The starting design is a 125-residue nanobody modelled against a DNA topoisomerase I sequence, possibly a single domain, from the TACK group of archaea.

Target: MTRMNCEICGRKAKSKFCERHEEAYGSLLKTYEEWRKAMDISWRDYLEEIKENPYAGKWAKEVAEYLLTSEGLSL

Starting nanobody: EVQLVESGGGLVQPGGSLRLSCAASGFTFSNSAMYWVRQAPGKGLEWVSEILSRSGRTKYPQSVRGRFTISRDNAKNTLYLQMNSLRPEDTAVYYCAKESSNFLAGLLGRVDLVRGQGTLVTVSS

Predicted starting complex, target first:
Amino acid sequence: MTRMNCEICGRKAKSKFCERHEEAYGSLLKTYEEWRKAMDISWRDYLEEIKENPYAGKWAKEVAEYLLTSEGLSL
Amino acid sequence: EVQLVESGGGLVQPGGSLRLSCAASGFTFSNSAMYWVRQAPGKGLEWVSEILSRSGRTKYPQSVRGRFTISRDNAKNTLYLQMNSLRPEDTAVYYCAKESSNFLAGLLGRVDLVRGQGTLVTVSS
């Protein structure tokens, strides 16, 4: 079986996420670097800020919600 | 330099309660997600609780849900863990922790941690 489904939306995916959610994930990472430098905010706090931000894009909020809720904390 | 100093551990009977504290310094506590993790004898690390700094949202594994409560006081740079209905299997060294500055580990849904020295909790008759 070579097919993968996006863990967020179930669409066809080449990896963990479909193309839309992969792009949103990349944007989150890029923007987080600026927030971290500016205010020393943790990654998970940043994700919560994005999830609650009414101006953040739909796909970015979906990725943030997924990362905050569906994955266990891995040590 | 990040410092995390746990206290409040001790010997307690099954069914008892303990409150752990963690004094934090060397970072912006009010912007950092904080954690309790534990290590039982002969076992690996197990996360026990998470509290986000800005929303205050908390998360617990099923093994402690309903029994443990994480809280924080950002004005005092202090993290707490209230442990109720303790069981022998809760016996462990408990560590206060924060996300490391190694951002890349967070990319994969993992949280790399910086932790303190730990405080021993023994639950035994």

Every structure here is predicted, and every binding outcome is computed from those structures rather than measured. Numbering runs sequentially along each chain and follows no antibody scheme.

The nanobody's CDR1 loop lies along target Met39 to Ser42, while CDR2 meets the charged helix bearing target Arg44, Asp45, Glu48 and Glu49. CDR3 reaches a largely hydrophobic patch of target Tyr25, Leu29, Tyr32 and Trp43, and joins framework residues in holding the target's tail, Leu73 to Leu75. All mutations are in the nanobody, each made on the current lead, the best design so far.

## Trial 1

Would Val111Leu make the nanobody bind any differently from the starting design?

Result: Yes, more strongly, by prediction. Both residues form a backbone hydrogen bond with target Ser74, but the longer leucine also reaches target Leu73, probably burying more hydrophobic surface. Binder Gly106 gains a backbone hydrogen bond to target Tyr25. Leu111 is carried forward.

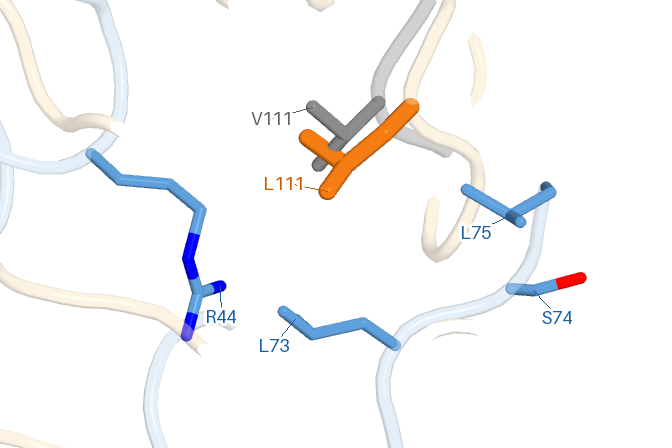
Val111Leu, with the old side chain gray, the new one orange, and target Arg44, Leu73, Ser74 and Leu75 blue. Throughout, dashed lines are the polar contacts of just the one model drawn; some don't hold up in repeat predictions, and the text doesn't count them.

## Trial 2

Are Phe103Leu and Leu108Tyr likely to make the nanobody stickier toward the target?

Result: Yes, it is predicted to be stickier. Phe103 has no stable contact in the current lead, whereas Leu103 rests against target Leu29, Tyr32 and Trp43. Leu108 only grazes the target, but Tyr108 lies against its Lys16, Phe17, Glu22 and Tyr25 and hydrogen-bonds to the last two. A ring with a hydroxyl suits this mixed aromatic and charged surface. Both mutations are kept.

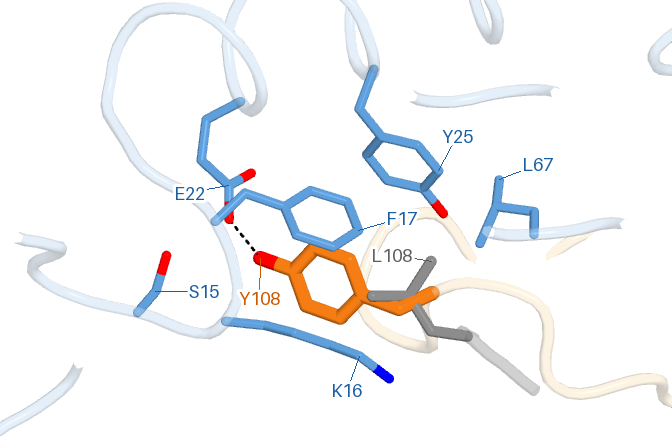
Leu108Tyr beside target Lys16, Phe17, Glu22 and Tyr25.

## Trial 3

How is binding affected by Ala105Met and Gly109Leu?

Result: Very negatively, in the prediction. Both small originals brush the target around its Tyr25. The variant cannot be placed reliably, perhaps because one or both larger side chains lack room. The current lead stays.

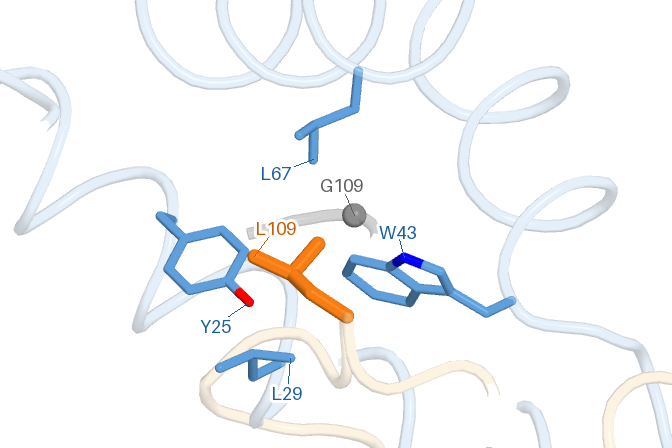
Gly109Leu laid onto the earlier pose, with target Tyr25, Leu29, Trp43 and Leu67.

## Trial 4

Is Tyr108Leu a neutral change as far as binding goes?

Result: No, it is computed to be highly detrimental. Leucine holds none of tyrosine's contacts with target Lys16, Phe17, Glu22 and Tyr25. This reversal isolates position 108, showing that tyrosine matters in its own right, presumably through its reach and hydroxyl. Tyr108 stays.

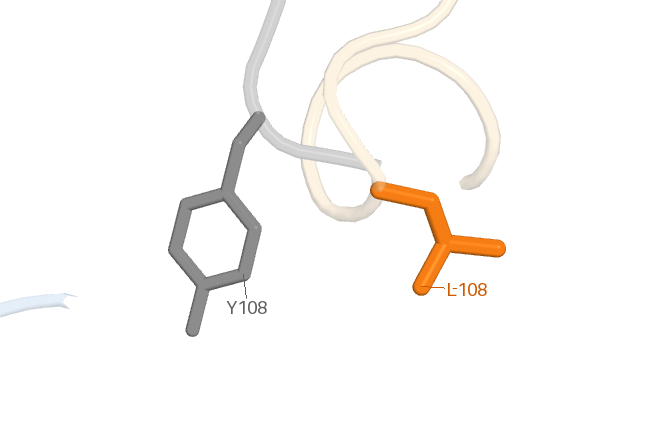
Tyr108Leu, with the old binder laid onto the new pose and no target residue near enough to draw.

## Trial 5

Tighter or looser binding after Phe27Tyr?

Result: Neither, really, as modelled. Either ring only skims target Asp40, so the added hydroxyl seems to find no partner. Binder Tyr108 loses its backbone hydrogen bond to target Tyr25 at no evident cost. Phe27 is retained.

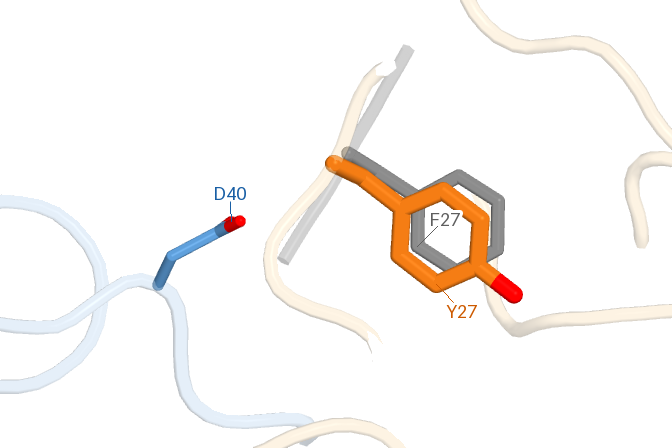
Phe27Tyr beside target Asp40.

## Trial 6

Would Glu99Met leave the nanobody binding any differently from the current lead?

Result: Yes, it is predicted to bind far more weakly. Glu99 sits against target Ser42 and Trp43 and hydrogen-bonds to the backbone of target Trp43 and Arg44. Methionine cannot match a carboxylate as a partner for backbone amides, which may explain why no dependable pose emerges. Glu99 stays.

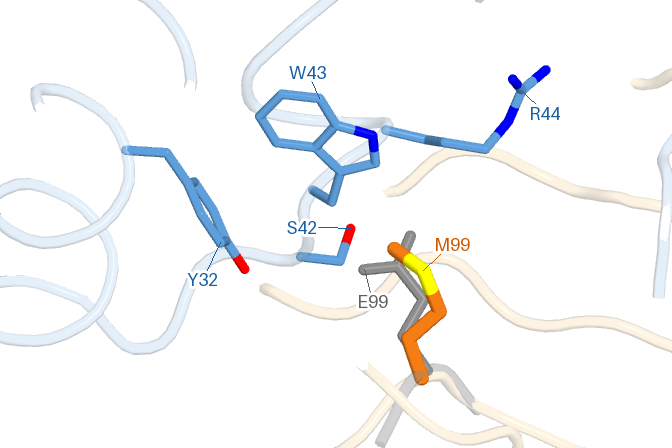
Glu99Met laid onto the earlier pose, with target Tyr32, Ser42, Trp43 and Arg44.

## Trial 7

Are Leu52Asn and Ser55Asn likely to make the nanobody stickier?

Result: No, it is expected to be much less sticky. Leu52 leans on target Arg44 and Glu48, and Ser55 hydrogen-bonds to that glutamate. The variant has no trustworthy pose. Polar Asn52 may cover the charged residues' carbon stems poorly, or Asn55 may miss serine's bond. Neither is kept.

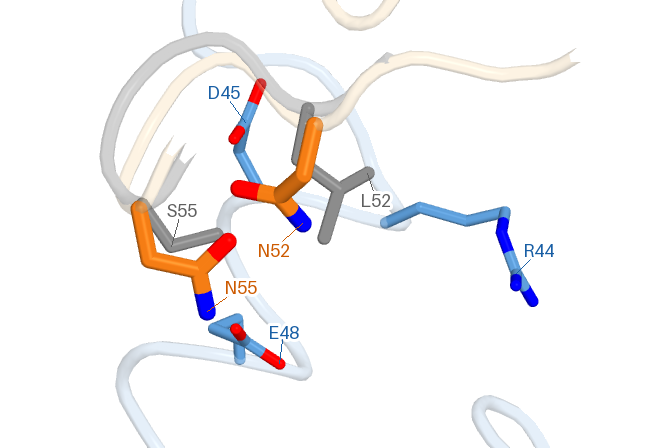
Leu52Asn and Ser55Asn laid onto the earlier pose, with target Arg44, Asp45 and Glu48.

## Trial 8

How is binding affected by Tyr108Leu with Arg110His?

Result: Predicted binding suffers greatly. Position 108 again loses its contacts. Arg110 touches target Ser74 and hydrogen-bonds to the backbone of target Leu75, whereas histidine bonds only to Ser74. Tyr108Leu is very damaging alone, so histidine's share is unclear. Both are dropped.

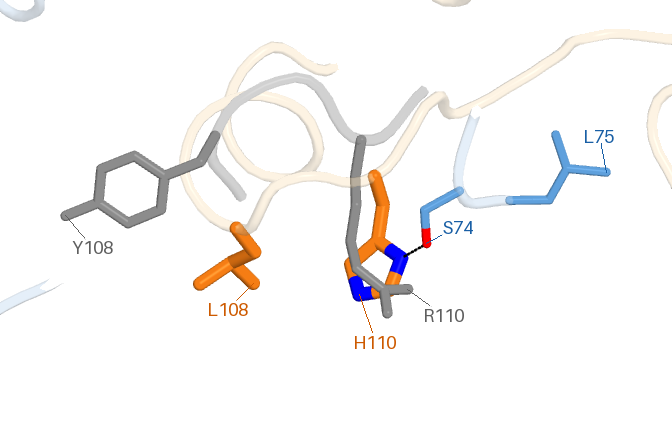
Tyr108Leu and Arg110His, with the old binder laid onto the new pose and target Ser74 and Leu75 drawn.

## Trial 9

Are Thr28Ile and Ser101Trp together neutral for binding?

Result: No, they are detrimental in the model. Lacking a hydroxyl, Ile28 loses the side-chain hydrogen bond to target Asp40. Trp101 trades serine's backbone bond to target Arg36 for broad contact with that residue and the hydrophobic patch, plus a hydrogen bond to target Glu33. However, binder Leu103 loses target Tyr32 and Trp43, so tryptophan may partly displace existing packing. The current lead stands.

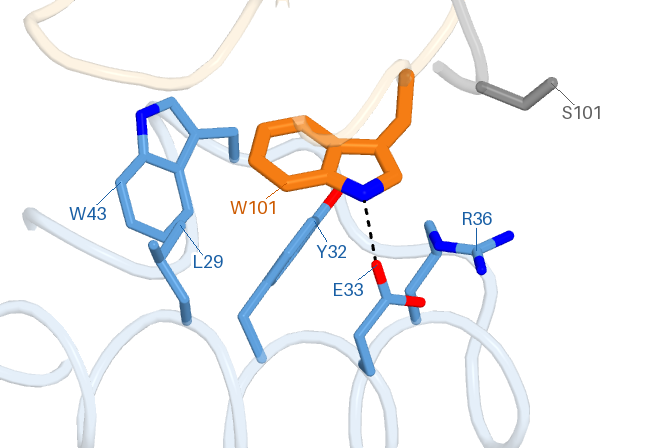
Ser101Trp among target Leu29, Tyr32, Glu33, Arg36 and Trp43.

## Trial 10

Tighter or looser binding after Asn31Ser and Ser55Gly?

Result: Far looser, by prediction. Asn31 hydrogen-bonds to the backbone of target Met39 and Ser42, and Ser55 to target Glu48. The variant's placement is uncertain, but Ser31 may be too short to reach Met39, and Gly55 has no hydroxyl to offer. Both are discarded.

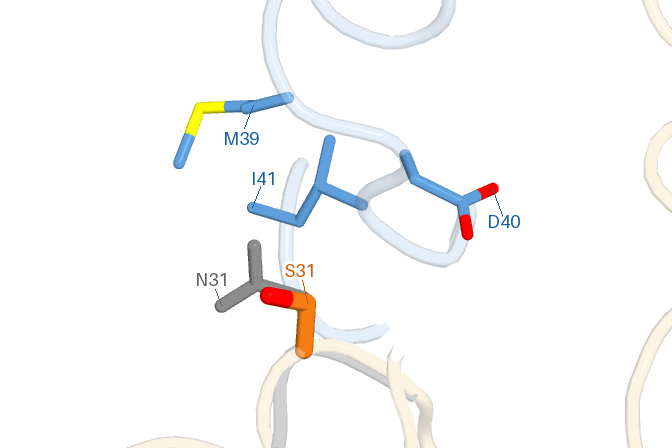
Asn31Ser laid onto the earlier pose, with target Met39, Asp40 and Ile41.

## Trial 11

Would Ser32Thr change how the nanobody binds?

Result: Yes, computed binding is far weaker. Ser32 only lightly meets target Ser42 and Asp45, and the variant yields no reliable pose, so contacts do not explain the loss. The extra methyl might disturb binder Asn31 and Ala33, whose backbones bond to the target. Ser32 stays.

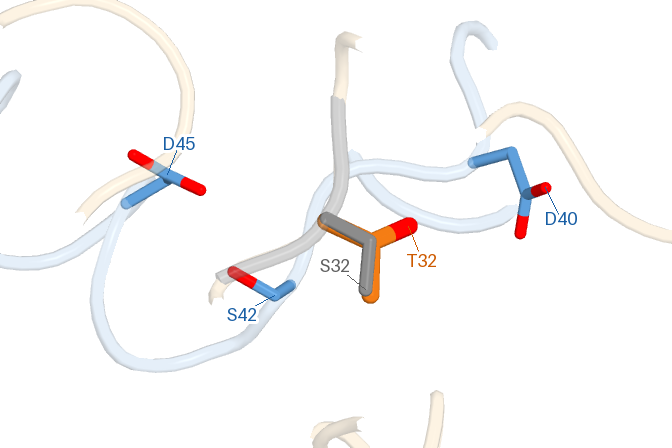
Ser32Thr laid onto the earlier pose, with target Asp40, Ser42 and Asp45.

## Trial 12

Is Ser32Ile likely to make the nanobody stickier?

Result: No, it is predicted to be much less sticky. Again, replacing a residue with only faint contacts leaves no credible pose. Threonine keeps a hydroxyl and isoleucine does not, so their shared branching and extra bulk are the likelier problem. The current lead is unchanged.

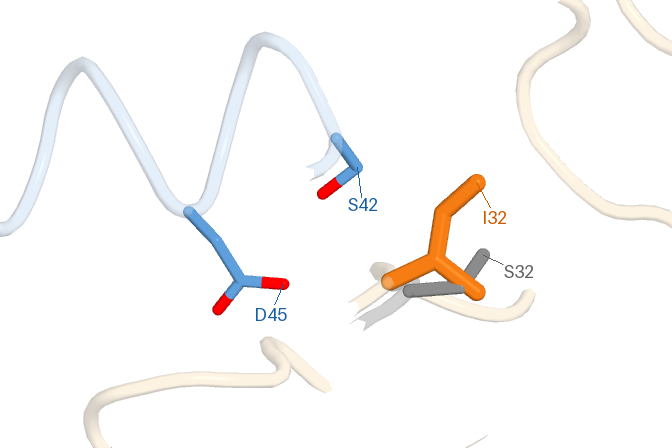
Ser32Ile laid onto the earlier pose, with target Ser42 and Asp45.

## Trial 13

How is binding affected by Gly106Leu and Leu107Arg?

Result: Positively, as modelled. Gly106 has no lasting contact in the current lead, whereas Leu106 nestles against target Leu29, Tyr32 and Trp43 and bonds through its backbone to target Tyr25. Leu107 grazes that tyrosine, while Arg107 rests on target Leu29. Binder Leu103 exchanges target Leu29 for Glu33. Better coverage of the hydrophobic patch is a plausible cause, though neither mutation is tested alone. Both are carried forward.

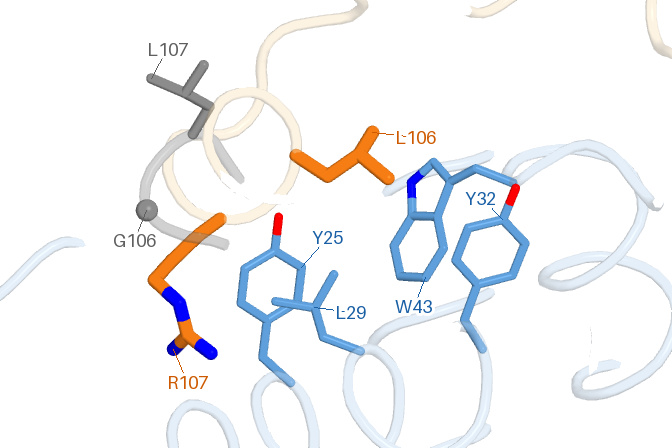
Gly106Leu and Leu107Arg, with the old binder laid onto the new pose, beside target Tyr25, Leu29, Tyr32 and Trp43.

## Trial 14

Is Leu52Ile with Gly109Asn a neutral change?

Result: No, it is predicted to be very harmful. Ile52 keeps leucine's contacts with target Arg44 and Glu48 and adds Asp45. Asn109 replaces glycine's glancing contacts with packing against target Leu67 and a backbone bond to target Tyr25. Yet hydrogen bonds vanish from binder Ser53's side chain to target Asp45, and from binder Arg110 to target Leu75. The new shapes may disturb these polar contacts. Neither is kept.

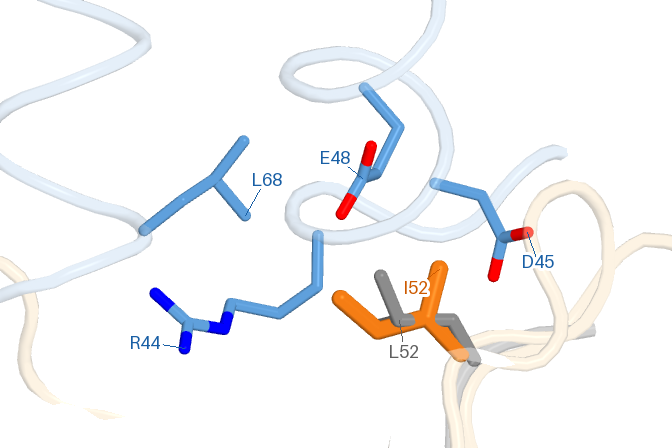
Leu52Ile beside target Arg44, Asp45, Glu48 and Leu68.

## Trial 15

Tighter or looser binding after Glu50Tyr and Leu106Ile?

Result: Much looser, by computation. Uncharged Tyr50 still touches target Arg44 but loses glutamate's salt bridge to it and the contact with target Leu73. Ile106, branched nearer the backbone, keeps target Tyr25 and Trp43 but misses Leu29 and Tyr32. Binder Tyr35 and Leu111 also let go of target Leu73. Either mutation could be responsible, and both are dropped.

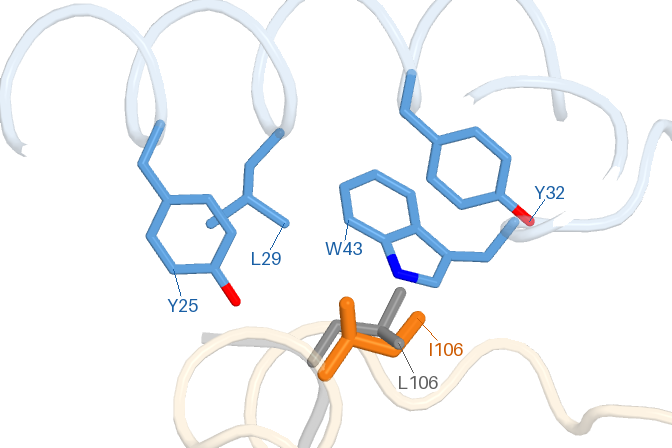
Leu106Ile beside target Tyr25, Leu29, Tyr32 and Trp43.

## Trial 16

Would Ser55Met and Lys59Arg leave the nanobody binding any differently?

Result: Yes, more weakly, in the prediction. Met55 lies against target Glu48 and Glu52 but gives up serine's hydrogen bond to Glu48. Arg59 keeps lysine's bond to the backbone of target Ser70 while bringing positive charge close to target Arg44. The lost bond, repulsion or both may be the cause. The current lead stays.

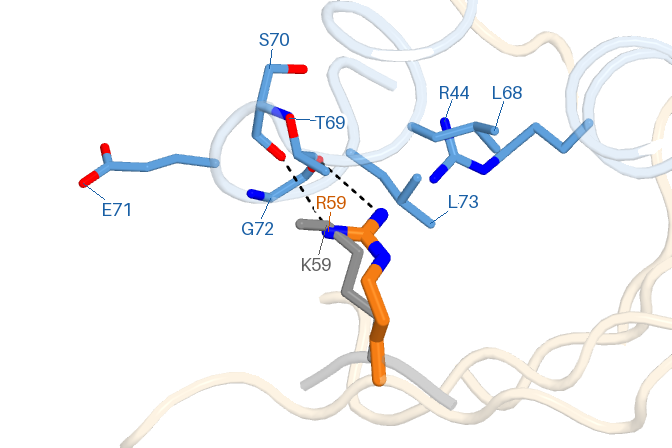
Lys59Arg near target Arg44 and Leu68 to Leu73.

## The best design

The best design comes from trial 13 and carries Phe103Leu, Gly106Leu, Leu107Arg, Leu108Tyr and Val111Leu, all in CDR3. Its interface is confidently modelled, and its predicted binding is far better than the starting design's.

Sequence: EVQLVESGGGLVQPGGSLRLSCAASGFTFSNSAMYWVRQAPGKGLEWVSEILSRSGRTKYPQSVRGRFTISRDNAKNTLYLQMNSLRPEDTAVYYCAKESSNLLALRYGRLDLVRGQGTLVTVSS

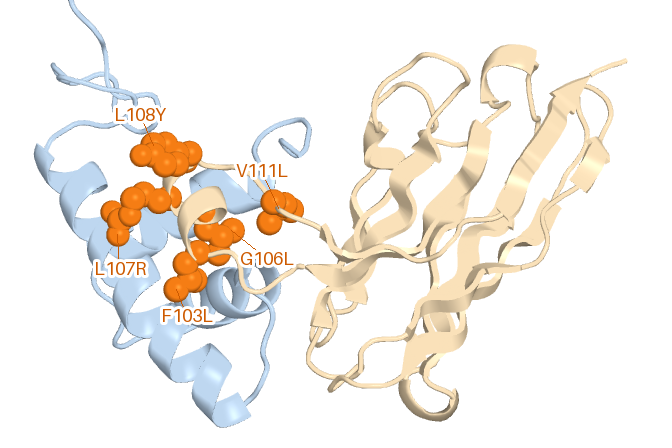
The whole complex, with the target pale blue, the nanobody pale orange and side chains that differ from the start as orange spheres.

## What this target wants

The predictions favor hydrophobic side chains in CDR3: leucines at binder positions 103 and 106 for the patch around target Tyr32, and at 111 for target Leu73. They also prefer tyrosine to leucine at 108, although that comparison precedes trial 13 and Tyr108 shows no steady contact in the best design.

Along the target's polar stretch, they favor keeping the existing partners. Binder Glu99 and Asn31 bond to the target backbone, binder Glu50 pairs with target Arg44, and binder Leu52 lies over target Arg44 and Glu48. The hydroxyls of binder Thr28, Ser53 and Ser55 meet target Asp40, Asp45 and Glu48 respectively. Of these binder residues, only Glu99 is tested alone.

The predictions disfavor branched residues at binder position 32 and, less certainly because the mutations are paired, larger residues at 105 and 109 or positive charge closer to target Arg44. Added contacts tend not to help when existing hydrogen bonds are lost alongside them.